# Fitting a nanobody to a helical face of Cmr5

A helical protein surface that mixes tyrosines, alanines and charged residues poses a double problem. A binder has to cover its rings and methyl groups closely, yet any polar group that it shields from water needs a new hydrogen-bonding partner. The site considered here, on the CRISPR type III-B/RAMP module-associated protein Cmr5, is such a surface, and the binder is a 117-residue nanobody.

Target sequence: MNLEYEAAKTAHYIVKECEQGGISSREVENVITKTLGVLQENGIYGCIIYLYSLSDDKESNNIIISKLLQMLKLLGVETPVNVNDYENVLKFIIDNVCNDLEKLLMLKQLWEQTLVYARYASKARK

Starting nanobody: QVQLVESGGGLVQPGGSLRLSCAASRSISSGYVLGWYRQAPGKERESVASHLSKGGTFYADSVKGRFTISRDNAKNTVYLQMNSLKPEDTAVYYCTTFDLSRDRISWGQGTQVTVSS

Backbone model:
Amino acid sequence: MNLEYEAAKTAHYIVKECEQGGISSREVENVITKTLGVLQENGIYGCIIYLYSLSDDKESNNIIISKLLQMLKLLGVETPVNVNDYENVLKFIIDNVCNDLEKLLMLKQLWEQTLVYARYASKARK
Amino acid sequence: QVQLVESGGGLVQPGGSLRLSCAASRSISSGYVLGWYRQAPGKERESVASHLSKGGTFYADSVKGRFTISRDNAKNTVYLQMNSLKPEDTAVYYCTTFDLSRDRISWGQGTQVTVSS
């Protein structure tokens, strides 16, 4: 299974799309670092809340959550239908990922690896 | 910090080949992402190729199928084989290492590649 490749690919496009949207490499690195910390401390659920809870509604957060949710397909899980409604996304994750410990642990590891590689990619563009 | 020294750059005609080398000052056998970046005049630095920590590789779309990253752990060296070179490949090429355990990136000083008829 090419999960390392998929994590690296997703990380590359997160940083590239943020840069194309005019978001500085420093800002991208900061958001990725905070997201990774929240994921490690609070898990998938906390990570989603963090990315949606921002009062400043930064485009980088939207790019990150969109790309991370697209990775659900790698686990045989459809992506959420209404990604603009964070309560819908949370319910979807509870119903389709959190009910399966193996999927939950795999998704957390996949997202962690993606964010580590994204931090590398953002540091490399400074 | 890992010290990196690139070599193998030069002038080549379109369609030609070059092999870049990057010698590392210490072991890079595990726990590192190895990479090549390039920067053309007046442009931002961009990723070219990466050798991932568990053995996978990743390439920018513009070089996929033409460039190959590889490593020789015994020599602490990473390579970039560049085939079917195009004028748009003209740039300074930089070697990088990313130490996953220390969250630290190291850069070489760069080697010039020029593709011109």

All structures and binding outcomes described here come from computation, and none has been measured. Residues are numbered sequentially along each chain, without an antibody numbering scheme. Mutations are always in the nanobody, whose binding loops are CDR1, CDR2 and CDR3. Each mutant is built on and compared with the reference, the best design up to that point.

## Leu52→Arg

Leu52, in CDR2 of the starting design, rests against the target's Glu4 and Ala8. Arginine at this position is predicted to disfavor binding, and leucine stays.

The mutant cannot be placed on the target with confidence, so its contacts are unknown. Although arginine could in principle pair with Glu4, a long, charged side chain probably fits poorly against the methyl group of Ala8.

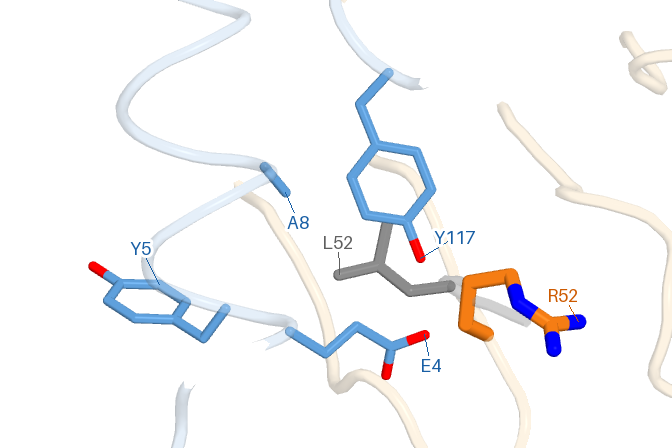
Leu52→Arg laid onto the earlier design's pose, with the old side chain in gray, the new one in orange, and target residues Glu4, Tyr5, Ala8 and Tyr117 in blue. Here and below, any dashes link polar atoms that lie close in one sampled model; the text counts only contacts that most of the models share.

## Ile105→Gln

Ile105, in CDR3, lies across the target's Tyr120, Lys123 and Ala124. In the prediction, the glutamine form performs worse than the reference and is dropped.

No reliable binding geometry emerges. A ring, the carbon stem of a lysine and a methyl group make a largely nonpolar patch, which likely suits isoleucine better than an amide.

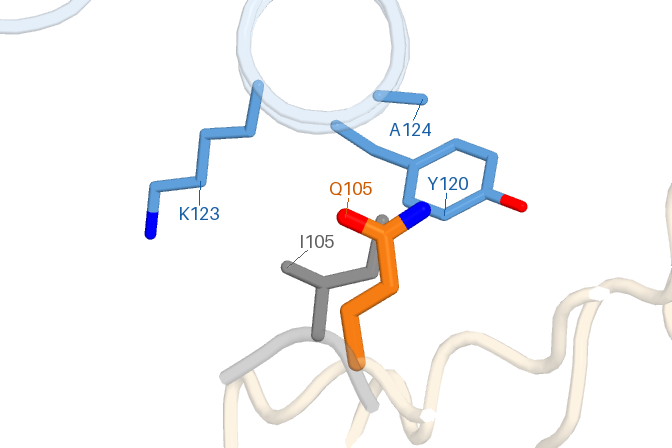
Ile105→Gln with target residues Tyr120, Lys123 and Ala124.

## Phe98→Tyr

Phe98, in CDR3, leans on the target's Tyr120. The tyrosine variant is expected to bind far more strongly than the reference, and it becomes the new reference.

Tyr98 keeps the contact with Tyr120 and adds a hydrogen bond to target Arg119. Elsewhere, binder Phe58 reaches target Tyr5, and binder Asp103 settles against target Lys123, though it also nears the like charge of target Glu29. The gain plausibly comes from adding a polar link without giving up aromatic packing.

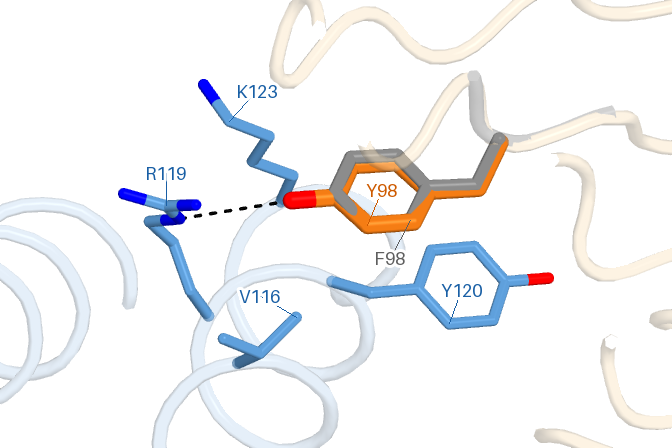
Phe98→Tyr with target residues Val116, Arg119, Tyr120 and Lys123.

## Gly55→Asp

Gly55, in CDR2, only grazes the target's Glu4. With aspartate in place, modelled binding is weaker than for the reference, so glycine remains.

Asp55 makes the same marginal contact, which leaves the loss unexplained. Repulsion between the carboxylates is one possibility, and another is that the loop needs the backbone freedom of glycine.

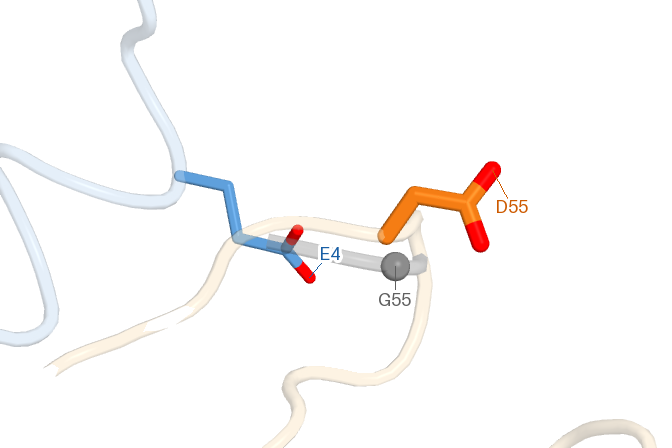
Gly55→Asp beside target Glu4.

## Lys54→Arg

Lys54, in CDR2, lies against the target's Glu4 and forms a backbone hydrogen bond with it. The change to arginine has a neutral influence on predicted binding and is not carried forward.

Arg54 reproduces these contacts. The exchange preserves both the positive charge and the backbone bond, so Glu4 presumably sees little difference.

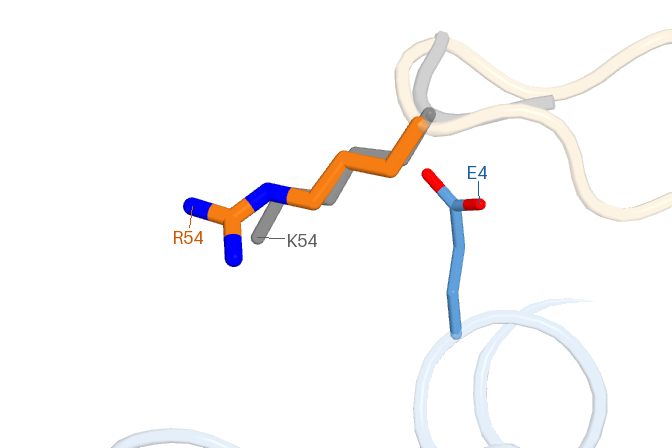
Lys54→Arg beside target Glu4.

## Leu52→Asn

In the current reference, Leu52 nestles among the target's Glu4, Ala8 and Tyr117. The asparagine form is computed to perform far worse than the reference and is discarded.

Its position on the target is too uncertain to yield contacts. Asparagine branches at the same carbon as leucine but is smaller and polar, which suggests that this spot needs a hydrocarbon surface.

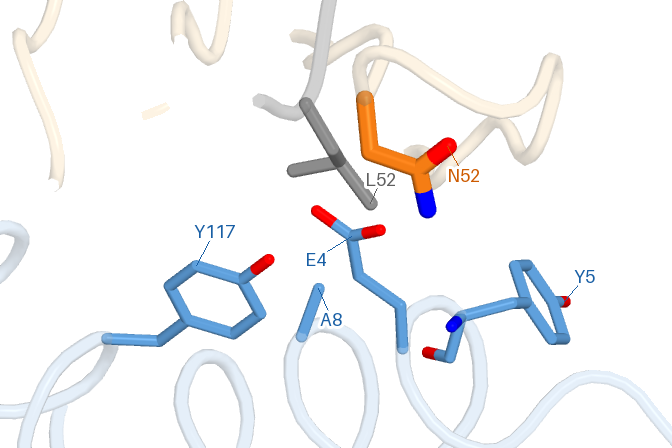
Leu52→Asn with target residues Glu4, Tyr5, Ala8 and Tyr117.

## Gly56→Ser

Gly56, in CDR2, meets the target's Glu4 through a backbone hydrogen bond. The serine variant is predicted to show stronger binding than the reference and replaces it, carrying Tyr98 along.

Ser56 keeps the backbone bond, sits against Glu4, and adds side-chain hydrogen bonds to target Asn2 and Glu4. The backbone of binder Gly55 now bonds to Glu4 too, while the side chain of binder Ser53 lets go of it. A small hydroxyl-bearing residue seems able to serve these polar groups without crowding the loop.

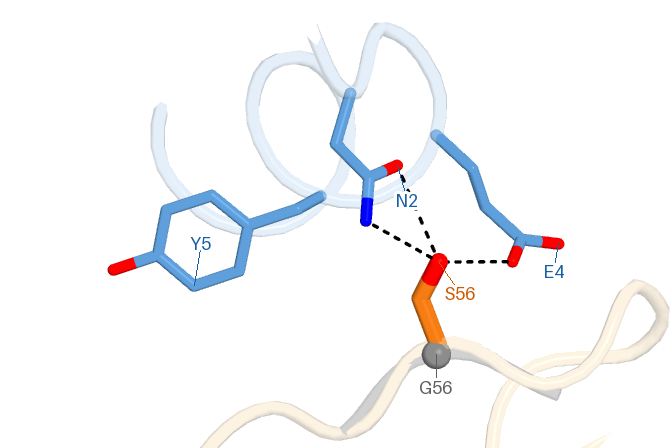
Gly56→Ser with target residues Asn2, Glu4 and Tyr5.

## Gly35→Ile, Leu52→Arg and Phe58→Met

Gly35, in CDR1, just brushes the target's Tyr120. Leu52 contacts target Glu4, Ala8 and Tyr117, and Phe58, in CDR2, covers target Tyr5, Ala8, Lys9 and His12. With all three mutations in place, predicted binding is far weaker than for the reference, and none is kept.

The nanobody adopts a different pose, in which Ile35 meets target Asn99 and Leu101, Arg52 meets target Ile94, and Met58 meets target Asp95. The original fit has probably been disrupted. Arg52 is unfavorable by itself, but the share of each mutation here cannot be separated.

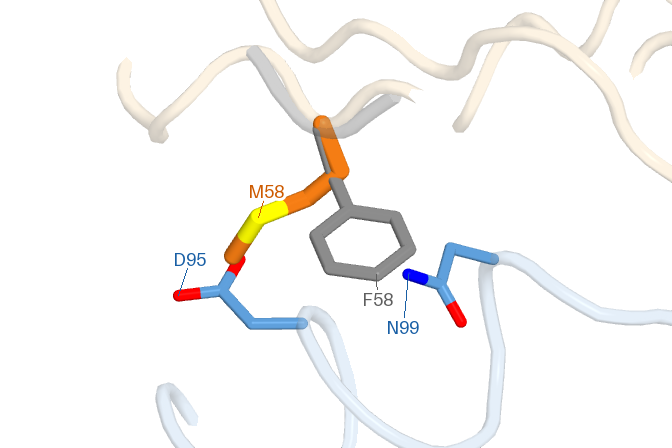
Phe58→Met, with the old binder laid onto the new pose, near target residues Asp95 and Asn99.

## Arg104→Ile

Arg104, in CDR3, has no lasting contact with the target. Isoleucine here is neutral for computed binding, and the reference stands.

Ile104 also stays clear of the target, which may explain the tolerance. Binder Leu100 gains a contact with target Tyr117, without evident benefit.

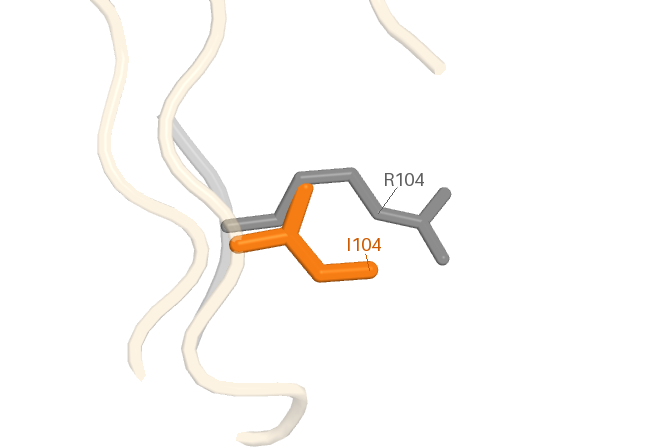
Arg104→Ile, with no target residue near enough to be drawn.

## Ser56→Arg

Ser56 hydrogen-bonds to the target's Asn2 and Glu4 and sits close against the latter. The arginine form performs far worse than the reference in the prediction, so serine stays.

Arg56 touches both residues and retains the bond to Asn2 and the backbone bond to Glu4, but lacks the side-chain bond to Glu4. Binder Ser53 regains its own bond to Glu4, while binder Phe58 leaves target Ala8. No salt bridge appears, and the extra bulk may shift CDR2. A nearby opposite charge does not guarantee a gain.

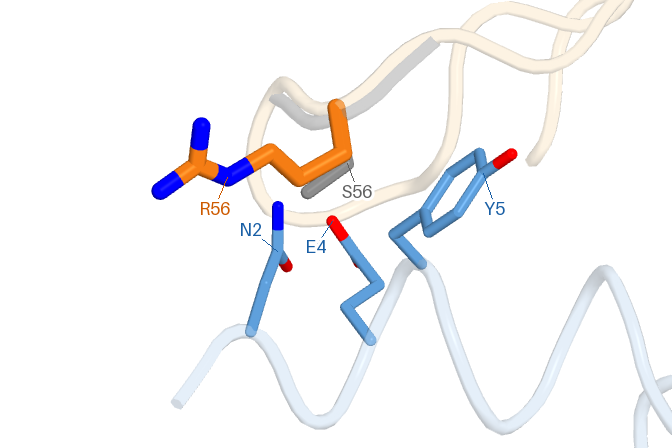
Ser56→Arg with target residues Asn2, Glu4 and Tyr5.

## Ser56→Phe

The same serine, bonded to target Asn2 and Glu4, is now exchanged for an aromatic residue. This variant is expected to bind far more weakly than the reference and is set aside.

Phe56 merely rests on Asn2, and the hydrogen bonds at this position vanish. Binder Gly55 also loses its bond to Glu4, and binder Phe58 its contact with target Ala8. As with arginine, a large side chain appears to unseat the loop.

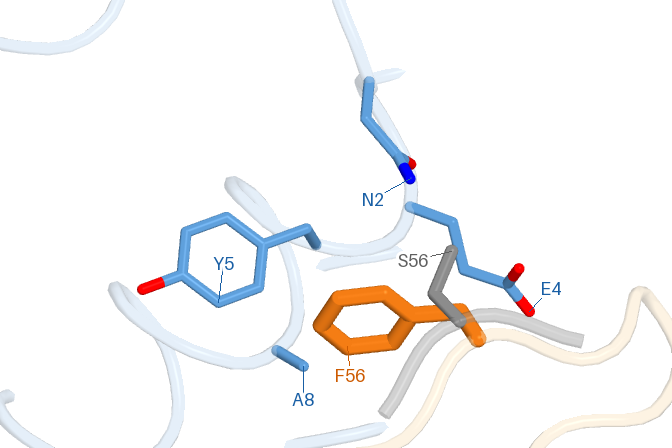
Ser56→Phe with target residues Asn2, Glu4, Tyr5 and Ala8.

## Ser53→Pro, Lys54→Arg and Ser56→Gly

These CDR2 residues all form backbone hydrogen bonds to the target's Glu4, and the Ser56 side chain also bonds to Glu4 and target Asn2. With the three mutations in place, modelled binding is weaker than for the reference, which is retained.

Arg54 and Gly56 keep their backbone bonds, but Pro53 hardly reaches target Glu4 or Tyr117. Binder Gly55 and Phe58 lose their links to target Glu4 and Ala8, respectively, while binder Leu100 gains contact with Tyr117. Proline has no backbone NH to donate, and Gly56 undoes an earlier gain, so either or both may be responsible.

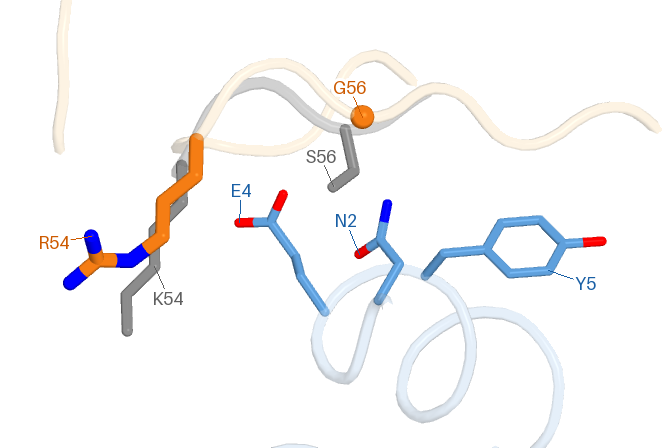
Ser56→Gly and Lys54→Arg with target residues Asn2, Glu4 and Tyr5.

## Ser53→Leu, Lys54→Arg and Arg104→Ile

Ser53 and Lys54 hold the target's Glu4 through their backbones, while Arg104 has no stable partner on the target. Together, the mutations have a neutral influence on predicted binding and are not adopted.

Leu53 keeps the bond to Glu4, lies against target Tyr117 and forms a backbone hydrogen bond to it. Arg54 and Ile104 behave like their predecessors, and binder Leu100 now touches target Val116. These added contacts bring no clear advantage, so a fuller interface is not necessarily a better one.

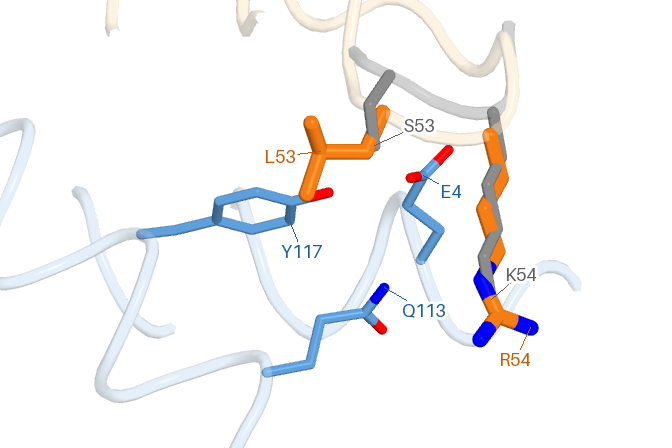
Lys54→Arg and Ser53→Leu with target residues Glu4, Gln113 and Tyr117.

## Ser53→Arg

In the reference, Ser53 engages the target's Glu4 through its backbone alone. The arginine form is computed to perform worse than the reference and is dropped.

Arg53 preserves that bond but forms no salt bridge. Although binder Leu100 gains contact with target Val116, binder Gly55 releases Glu4 and binder Phe58 leaves target Ala8. The same losses accompany Phe56, suggesting that CDR2 is again less well seated.

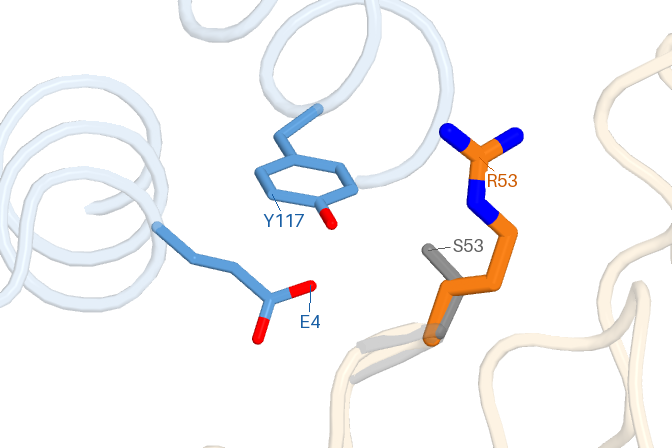
Ser53→Arg with target residues Glu4 and Tyr117.

## Leu52→Ile

Leu52 fits among the target's Glu4, Ala8 and Tyr117, and isoleucine offers the same atoms with the branch nearer the backbone. The variant is predicted to show far weaker binding than the reference, so leucine stays.

Ile52 touches the same residues, but binder Ser53 and Gly55 lose their backbone bonds to Glu4, and binder Ile105 parts from target Lys123. Branching at the β-carbon probably distorts the adjoining loop. Taken with arginine and asparagine, this implies that position 52 depends on shape as well as hydrophobicity.

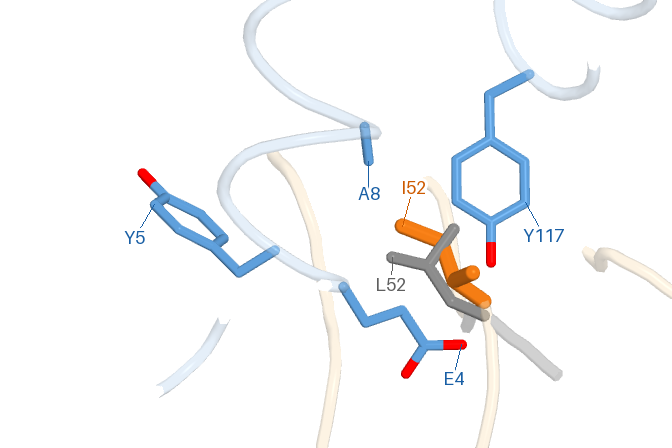
Leu52→Ile with target residues Glu4, Tyr5, Ala8 and Tyr117.

## Ser53→Leu, Lys54→Arg and Leu100→Val

Ser53 and Lys54 make backbone bonds to the target's Glu4, and Leu100, in CDR3, only skims target Val116 and Tyr117. With these mutations in place, predicted binding is stronger than for the reference, and all three pass into the new reference.

Val100 sits against Val116, Leu53 adds packing and a backbone bond to Tyr117, and both Leu53 and Arg54 keep hold of Glu4. Binder Asp61 loses its hydrogen bond to target Tyr13. Since Leu53 and Arg54 are neutral when combined with Ile104, the shorter valine may supply the better fit. It is never tested alone, however, and the gain could require the combination.

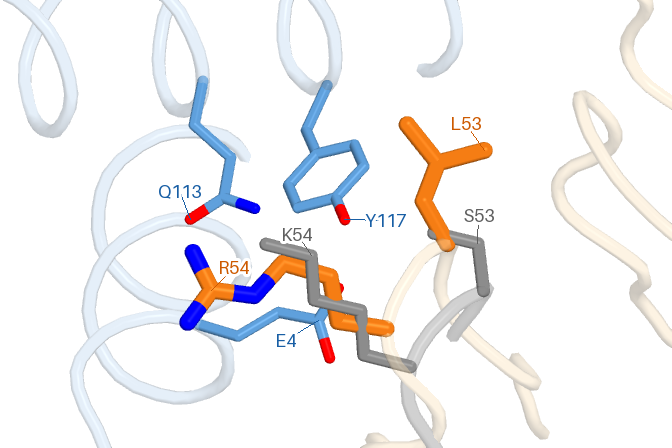
Ser53→Leu and Lys54→Arg with target residues Glu4, Gln113 and Tyr117.

## Tyr98→Thr

Tyr98 hydrogen-bonds to the target's Arg119 and lies against its Tyr120 and Lys123. Threonine here strongly disfavors modelled binding, and tyrosine is kept.

Thr98 touches only Tyr120. Binder Val33 loses contact with target Tyr117 and Tyr120, and binder Leu53 loses its bond to Tyr117. New links from binder Val100 to Tyr120 and from binder Asp61 to target Tyr13 do not compensate. A hydroxyl apparently helps here only on a side chain large enough to fill the space and reach Arg119.

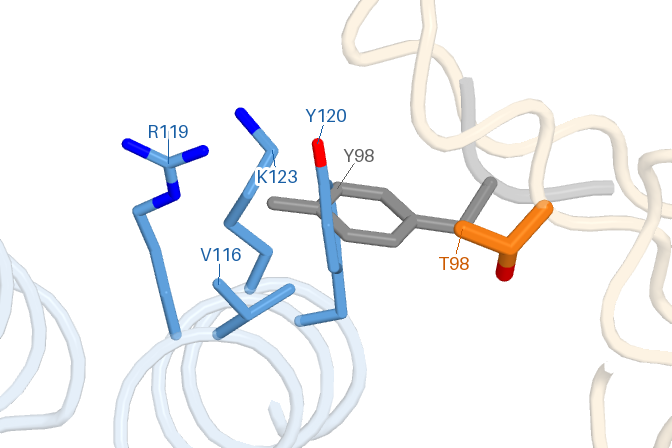
Tyr98→Thr with target residues Val116, Arg119, Tyr120 and Lys123.

## Thr96→Tyr

Thr96, at the base of CDR3, hydrogen-bonds to the target's Tyr120. The tyrosine form is predicted to perform far worse than the reference and is not retained.

Tyr96 still bonds to Tyr120 and now presses against it, and binder Ser50 gains a bond to the same residue. Yet binder Ile105 loses contact with Tyr120, and binder Arg45 loses its bond to the backbone of target Ala124. The added ring likely crowds an area that is already well filled.

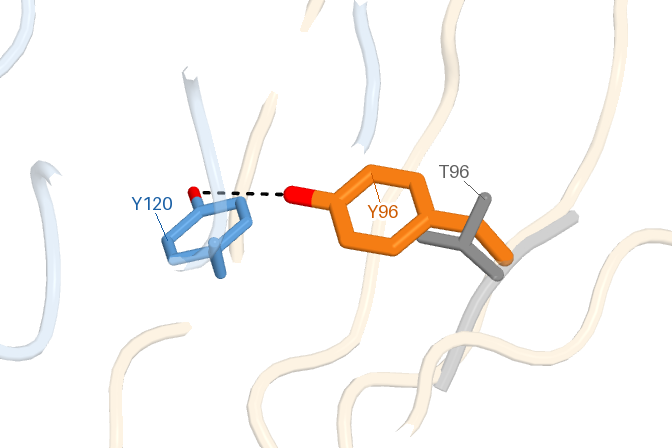
Thr96→Tyr beside target Tyr120.

## The resulting nanobody

The best design overall carries Ser53→Leu, Lys54→Arg, Gly56→Ser, Phe98→Tyr and Leu100→Val. It is predicted to bind far better than the starting nanobody, and its interface is modelled with confidence.

Final sequence: QVQLVESGGGLVQPGGSLRLSCAASRSISSGYVLGWYRQAPGKERESVASHLLRGSTFYADSVKGRFTISRDNAKNTVYLQMNSLKPEDTAVYYCTTYDVSRDRISWGQGTQVTVSS

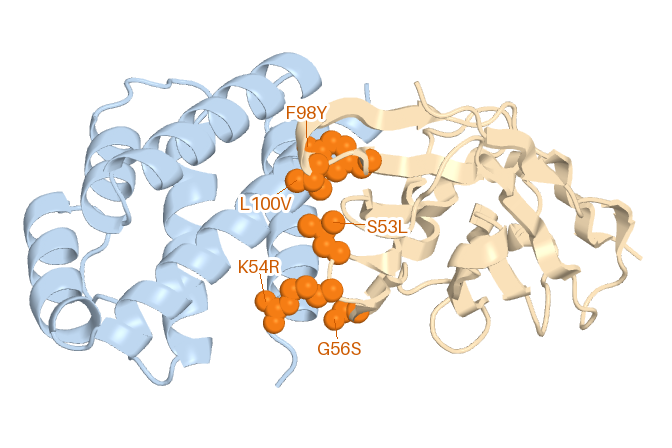
The whole final complex, with the target in pale blue, the binder in pale orange, and the side chains that differ from the start as orange spheres.

## What this surface of Cmr5 asks of a binder

Around the target's Glu4, the predictions favor a CDR2 that offers backbone hydrogen bonds from positions 53 to 56, with glycine at 55 and a small, hydrogen-bonding serine at 56. They favor leucine at 52, against target Ala8 and Tyr117. Position 54 accepts lysine or arginine, and 53 accepts serine or, in the combinations tried, leucine. Binder Phe58 covers the neighboring helix surface, though it is never varied alone.

Around the target's Tyr120, they favor tyrosine at binder position 98, reaching target Arg119, together with compact threonine at 96 and nonpolar isoleucine at 105. Valine at 100, against target Val116, belongs to the best combination. Binder Val33, Tyr37 and Trp107 add packing, Arg45 bonds to the end of the target chain, and Asp103 forms salt bridges with target Arg119 and Lys123, but none of these is tested by mutation.

The predictions argue against polar or β-branched residues at 52, arginine at 53, aspartate at 55, bulk at 56 or 96, a short side chain at 98 and an amide at 105. Overall, they favor side chains that add a contact while leaving the binder's hold on Glu4 and its packing around Tyr120 intact.